A helical minibinder against an allene oxide cyclase barrel-like protein

The surface covered by the binder was a stretch of loops and adjoining strands on an allene oxide cyclase barrel-like domain-containing protein from Actinomycetes. It ran from acidic loops at one end, past an exposed phenylalanine, to a loop bearing a proline and an aspartate at the other. The binder, a minibinder of 63 residues, lay across it mainly with its second helix.

Target sequence: MAEDKVMKFVAKPINREVFKNGSSETNIGDRSLFTHALFRDGEEVGFDGGACTVVRIEDDGRYYILCNVSMMLPEGTIAFQTFVEEVFPPPPFYAAITGGTGEYRGISGEMHIDPASPDTHYYTLYLD

Starting binder sequence: MTEEELKERIAELEEAREIAKEARKEAQAAGDKESTRVLRNKENNLYKDWSFLVGMLERVQAQ

Co-folded model of the target and the binder:
């Protein structure tokens, strides 16, 4: 079995801005922009920033978002992407690690995100 | 907003969301896709408002 590398962070929302194409209903192109403070072993080490865009809506109102996020850390950056149905309350989900910079050059794998409460999300990176 | 005001508003949003959720379930069972869509949007918007206030309350209580 190949050895796995795991990294863990706690993410706490800092801000979120929503841009809608009109009414209170969800529309294609609706976008949220957000940032989180990032903690490693209880110490704040950086922040992330990301965007989710509504790209598909079903006739019964279920809809799907495409999200891209980048983490700014002392050692470099780590980027990830996910494509999911947006559900409330949000369940845990996975994202693809799409790349990194600095010490994270060549990073690959996937990431588990547990939006456990409105103010605390848990990131677990499973690296190749 | 005070801690008590936050708690009262949070409770109001929880009740409103439960009402919207039950109405959405009824529309789904009836096969009414348009009503389902409208009620799902309402249910989701109430959750977002609730989530914002819960976050505020947690920060107030941590101080």
């Amino acid at each position: 079995m190949a050895e796995d590398k795991v990294m863990k962070f706690v993410a706490k929302p800092i801000n979120r801005e929503v841009f809608k194409n009109g009414s209170s209903e969800t529309n294609i192109g609706d976008r949220s922009l957000f940032t989180h403070a990032l903690f490693r072993d209880g110490e704040e080490v950086g922040f992330d920033g990301g965007a989710c865009t509504v790209v598909r809506i079903e006739d019964d109102g279920r809809y799907y978002i495409l999200c891209n996020v980048s983490m700014m850390l002392p050692e470099g950056t780590i980027a990830f992407q996910t494509f999911v149905e947006e559900v409330f309350p949000p369940p845990p989900f996975y994202a693809a690690i799409t790349g990194g910079t600095g010490e994270y050059r060549g990073i690959s794998g996937e990431m588990h995100i547990d939006p456990a409460s409105p103010d605390t999300h848990y990131y677990t990176l499973y690296l190749d | 907003m005070t801690e008590e005001e936050l708690k009262e508003r949070i409770a109001e949003l929880e009740e409103a969301r439960e009402i919207a959720k039950e109405a959405r379930k009824e529309a789904q069972a009836a096969g009414d896709k348009e009503s389902t869509r409208v009620l799902r949007n309402k249910e989701n918007n109430l959750y977002k408002d609730w989530s914002f206030l819960v976050g505020m309350l947690e920060r107030v209580q941590a101080q």

All structures and binding changes described here were computed rather than measured, and reflect how favorable each variant's interface looked in prediction. Each mutant carried one change in the binder's second helix and was compared with the baseline, the best design up to that point.

The first mutant, Asn44Leu, replaced a binder asparagine that rested against the target's Phe88. It was predicted to impair binding severely. No reliable bound arrangement emerged, so there were no new contacts to inspect. Leucine is ordinarily a reasonable neighbor for an aromatic ring, but this site may also have required a polar group.

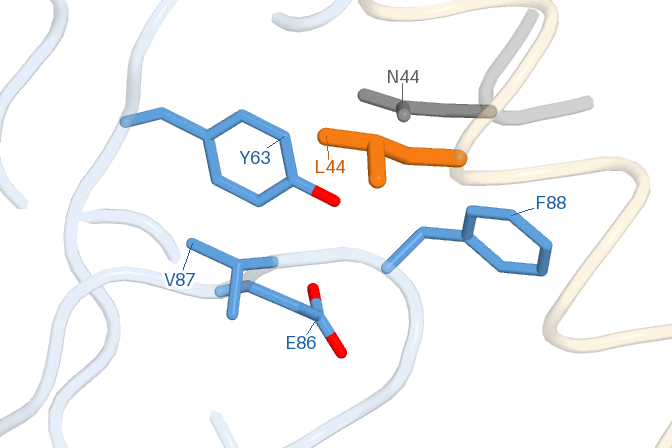
Asn44Leu, with the old side chain in gray, the new one in orange and the target's Tyr63, Glu86, Val87 and Phe88 in blue. Only one of the repeated predictions is pictured each time, with dashes for its possible hydrogen bonds; some don't hold up in repeat predictions, and the text doesn't count them.

Asn44Lys exchanged the same asparagine beside the target's Phe88 for a longer, positively charged residue. This mutant outperformed the baseline in silico and took its place. The lysine kept the contact with Phe88, leaned on the target's Tyr63 and formed hydrogen bonds to Tyr63 and Thr26, while the binder's Lys33 gained a contact with the target's Asp60. There were apparent costs: the new charge lay near the target's Lys20, and the binder's Asn41 and Asn45 lost their hydrogen bonds to the target's Thr26 and Ser24, respectively. Lysine probably prevailed because it offered both a hydrocarbon stem for the rings and a polar tip for hydrogen bonding.

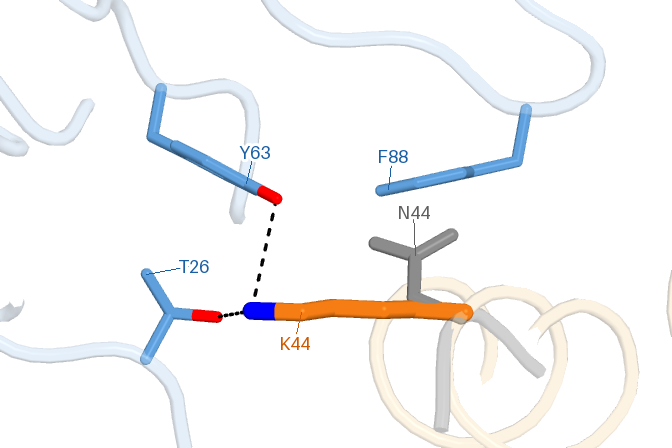
Asn44Lys, shown with the target's Thr26, Tyr63 and Phe88.

Arg40His altered a binder arginine that formed a salt bridge with the target's Asp60, donated a hydrogen bond to its backbone and lay along Gly61 and Arg62, despite the like charge of the latter. The mutant came out far behind in the prediction and could not be placed on the target with any certainty. Histidine, shorter and mostly uncharged, presumably could not reproduce the arginine's hold on the loop.

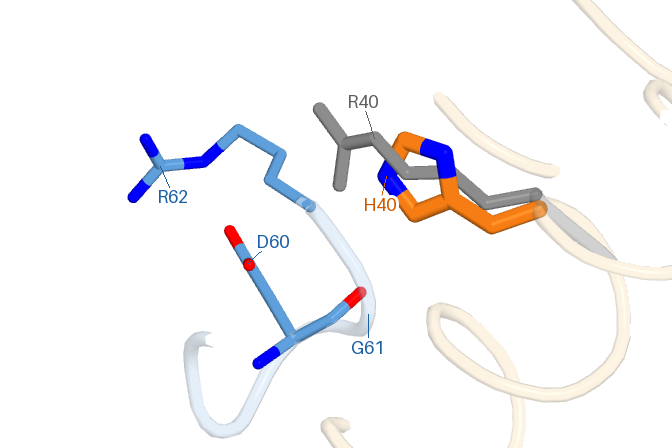
Arg40His, shown with the target's Asp60, Gly61 and Arg62.

Toward the end of the helix, Glu58Ser removed a binder carboxylate that touched the target's similarly charged Asp119. Predicted binding was essentially unchanged, and the glutamate was retained. The serine did form a hydrogen bond to Asp119, but trading an apparent repulsion for that bond brought no clear benefit, perhaps because water screens such interactions at the edge of an interface.

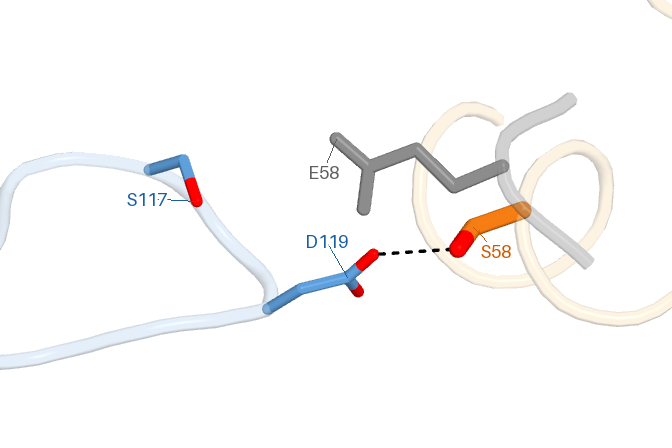
Glu58Ser, shown with the target's Ser117 and Asp119.

Tyr47His put a smaller ring in place of the binder tyrosine that covered the target's Phe88, Pro89 and Pro90. The change was predicted to destabilize the complex. Histidine still met Phe88 and Pro89 but no longer reached Pro90, and the binder's Arg37 lost touch with the target's Asp60. Proline rings stack well against aromatic faces, and the larger, less polar tyrosine probably made the better cover for this patch.

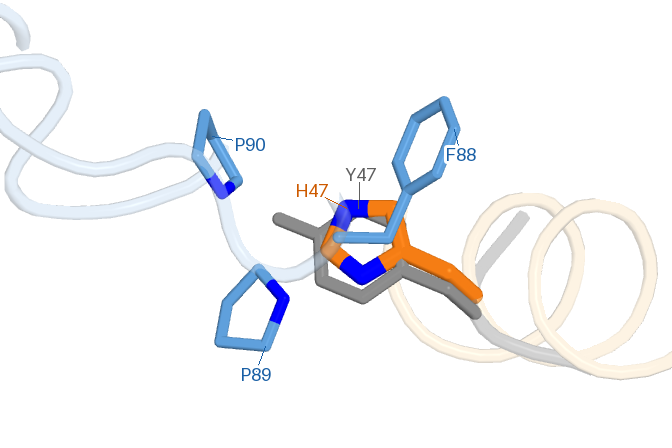
Tyr47His, shown with the target's Phe88, Pro89 and Pro90.

Lys33Asn neutralized a binder lysine that lay against the target's Asp59 and Asp60 and formed a salt bridge with Asp59. The mutant came out about level with the baseline and was not adopted. Asparagine touched both aspartates without the salt bridge, and the binder's Arg37 again lost its contact with Asp60. The ion pair at position 33 therefore seemed to contribute little.

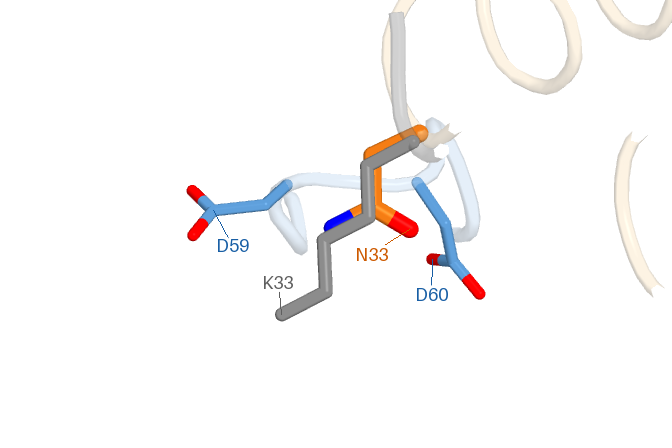
Lys33Asn, shown with the target's Asp59 and Asp60.

In Ser51Phe, a large aromatic group replaced the small binder serine that sat against the target's Pro118. This mutant underperformed in silico. The phenylalanine also touched Pro118 but found no additional partner, and the binder's Tyr47 lost its contact with the target's Pro90. The added bulk may have kept the helix from seating as closely as before.

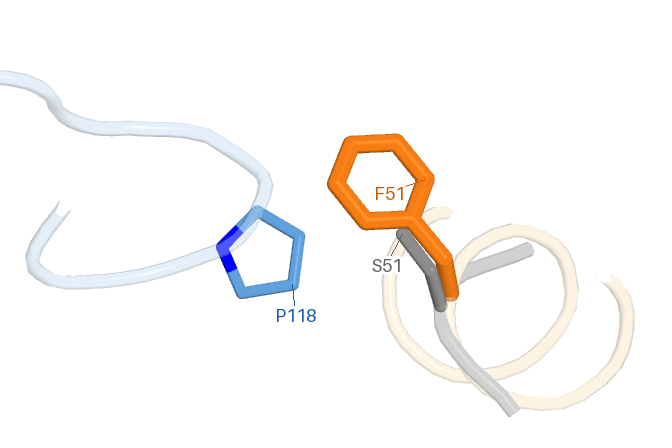
Ser51Phe, shown with the target's Pro118.

Arg40Gln returned to the binder arginine that engaged the target's Asp60, Gly61 and Arg62, substituting a flexible, neutral amide. A large loss of binding was predicted, and the complex had no dependable geometry. Glutamine can donate hydrogen bonds, so this result and the one for histidine together suggested that polarity was not enough without arginine's length, its charge or both.

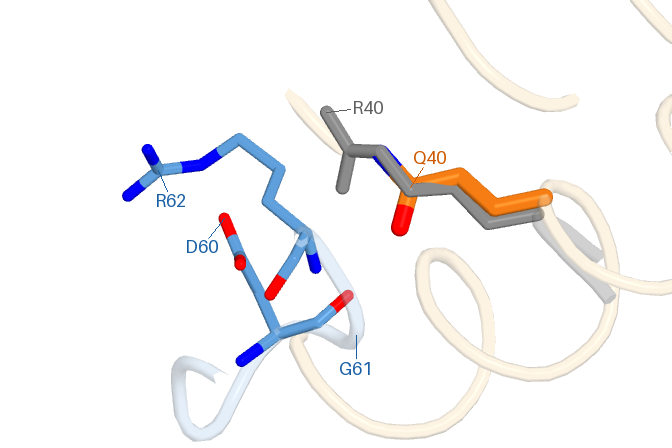
Arg40Gln, shown with the target's Asp60, Gly61 and Arg62.

Arg37Asp reversed the charge of a binder residue that formed a salt bridge with the target's Glu25 and rested on Asp60 and Gly61. The mutant fell far behind in the prediction, with no well-defined binding mode. The change probably did double harm, removing a long bridging side chain and bringing a negative charge toward acidic loops.

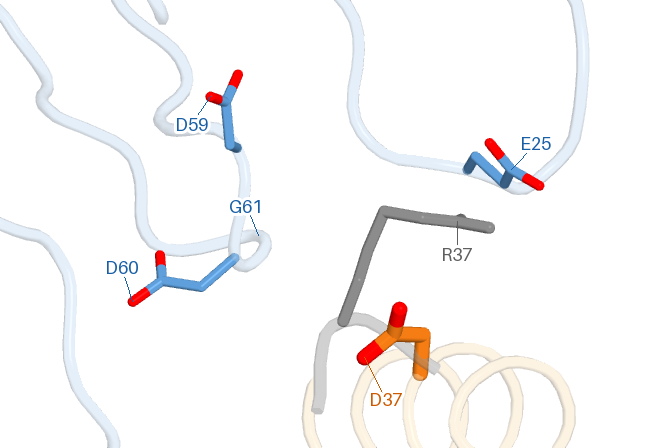
Arg37Asp, shown with the target's Glu25, Asp59, Asp60 and Gly61.

Thr36Val replaced a hydroxyl with a methyl group on a binder residue that touched the target's Asp60. It was predicted to impair binding. Valine kept that contact, but the binder's Lys33 no longer nestled against the target's Asp59 and Asp60, and Arg37 also drew away from Asp60. Since threonine and valine are nearly the same shape, the likely cause was the loss of polarity beside a carboxylate, although the threonine had shown no hydrogen bond to it.

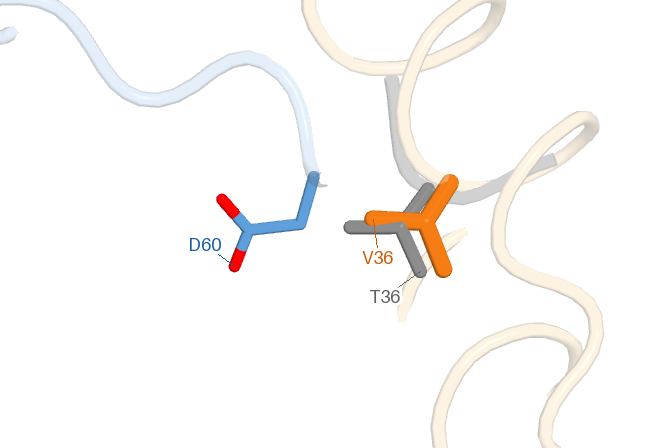
Thr36Val, shown with the target's Asp60.

Ser51Tyr introduced a phenolic ring at the binder serine facing the target's Pro118. The change was predicted to destabilize the complex greatly, and the binder's position became uncertain. Tyrosine is a little longer than phenylalanine and fared worse still, a pattern consistent with limited room at this site.

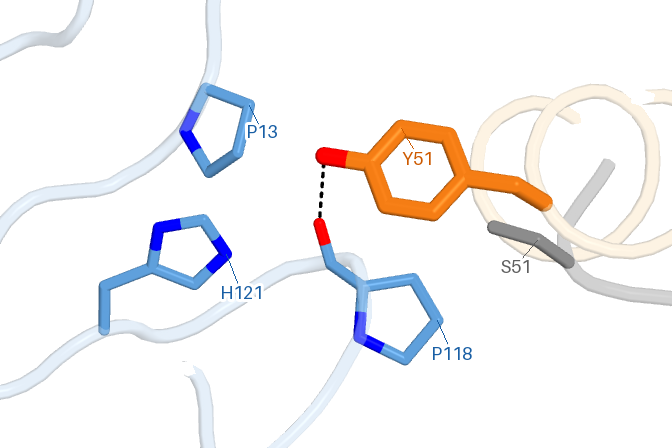
Ser51Tyr, shown with the target's Pro13, Pro118 and His121.

Lys48Phe changed a binder lysine that made no persistent contact in the baseline, although in the starting design it had touched the target's Phe88 and lain near the positive Arg16. The change was predicted to improve binding, and the baseline now carried both Lys44 and Phe48. The new ring settled against Arg16 and Phe88. An aromatic face can pair with either a guanidinium group or another ring, so it probably suited these neighbors better than a positive charge had.

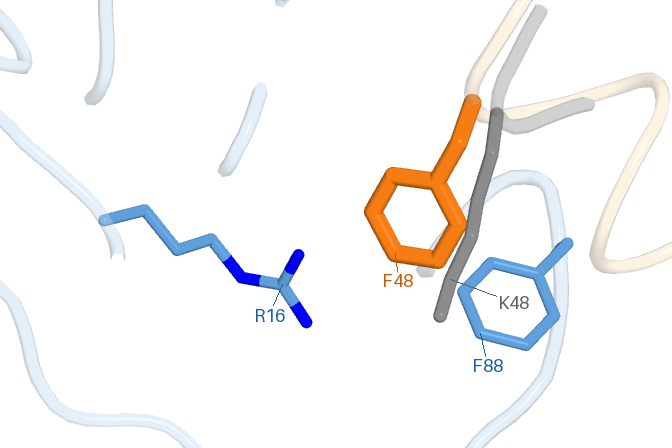
Lys48Phe, shown with the target's Arg16 and Phe88.

Lys44Leu placed leucine at position 44 in this newer background, removing the binder lysine that was hydrogen-bonded to the target's Thr26 and Tyr63, touched Phe88 and lay near Lys20. The mutant underperformed by a wide margin in silico and yielded no trustworthy complex. Leucine had now fared badly against both asparagine and lysine, which suggested that the site needed a polar end group or could not accommodate leucine's branched shape.

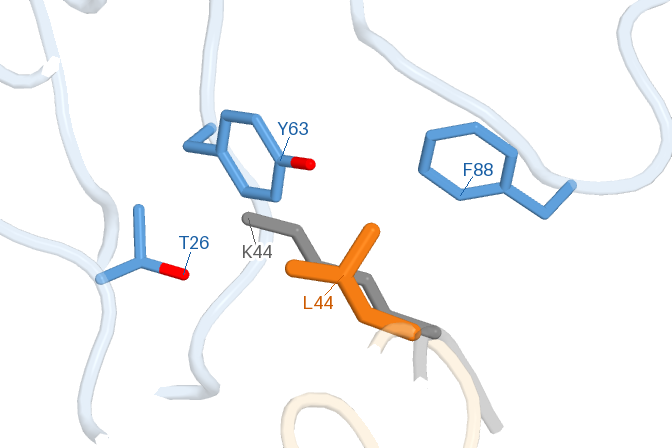
Lys44Leu, shown with the target's Thr26, Tyr63 and Phe88.

Gly55Val added a side chain at a binder position that had no lasting contact with the target. The mutant came out ahead in the prediction, and Val55 joined the baseline. The valine fitted against the target's Pro118 and Asp119, and the binder's Arg59 regained a hydrogen bond to the backbone of the target's Pro13 that had been present in the starting design. The compact nonpolar group probably filled a vacant space, and replacing a flexible glycine may also have steadied the helix.

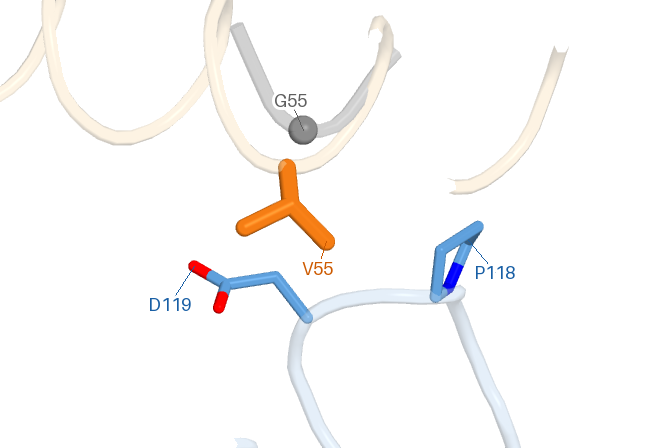
Gly55Val, shown with the target's Pro118 and Asp119.

Tyr47Arg substituted a long, charged side chain for the binder tyrosine spanning the target's Phe88, Pro89 and Pro90. Predicted binding was sharply impaired, and no convincing docked structure remained. As with histidine, the likely explanation was that a more polar residue covered these nonpolar rings poorly. The patch also offered no acidic side chain to compensate the charge.

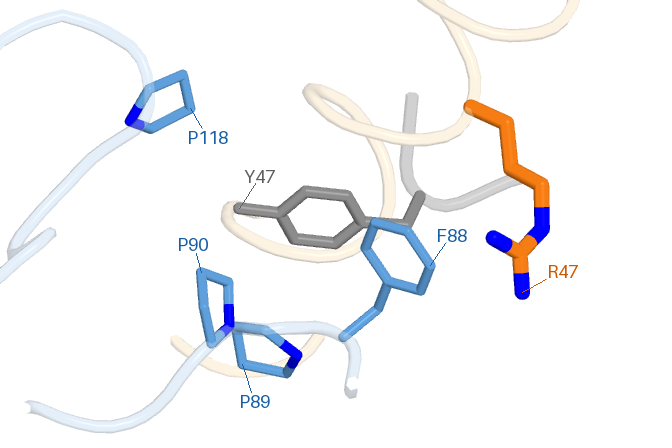
Tyr47Arg, shown with the target's Phe88, Pro89, Pro90 and Pro118.

Glu34Ala trimmed a binder glutamate that had no stable partner on the target. It made no appreciable difference in silico, and the baseline kept its glutamate. Alanine likewise stayed clear of the target, as expected for a position outside the interface.

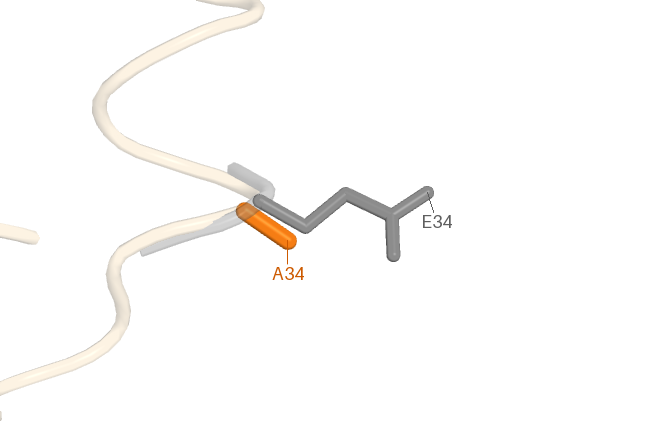
Glu34Ala, with no target residue near enough to be drawn.

The best design overall combined Asn44Lys, Lys48Phe and Gly55Val. It came out far ahead of the starting design in the prediction, and its interface was modelled with confidence.

Final binder sequence: MTEEELKERIAELEEAREIAKEARKEAQAAGDKESTRVLRNKEKNLYFDWSFLVVMLERVQAQ

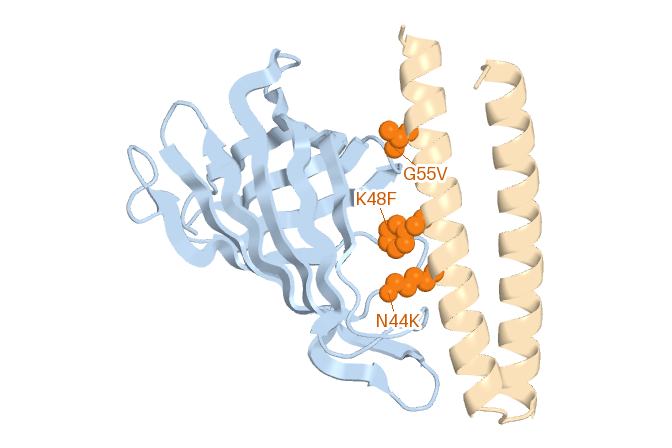
The whole final complex, with the target in pale blue, the binder in pale orange and the side chains changed from the start as orange spheres.

At the target's acidic end, around Glu25 and Asp60, the predictions favored arginines at binder positions 37 and 40, with a polar threonine at 36. In the middle they favored lysine at 44, reaching the target's Thr26 and Tyr63, and aromatic residues around its Phe88: tyrosine at 47 extending over Pro89 and Pro90, and phenylalanine at 48 beside Arg16. At the target's Pro118 they favored a small residue at binder position 51 and a compact nonpolar one at 55, alongside the untested Trp50 and Val54. Binder positions 33, 34 and 58 tolerated the substitutions tried. The changes to avoid, on these predictions, were an acid at 37, shorter neutral residues at 40, nonpolar replacements at 36 or 44, smaller or charged substitutes for the tyrosine at 47, and aromatic bulk at 51.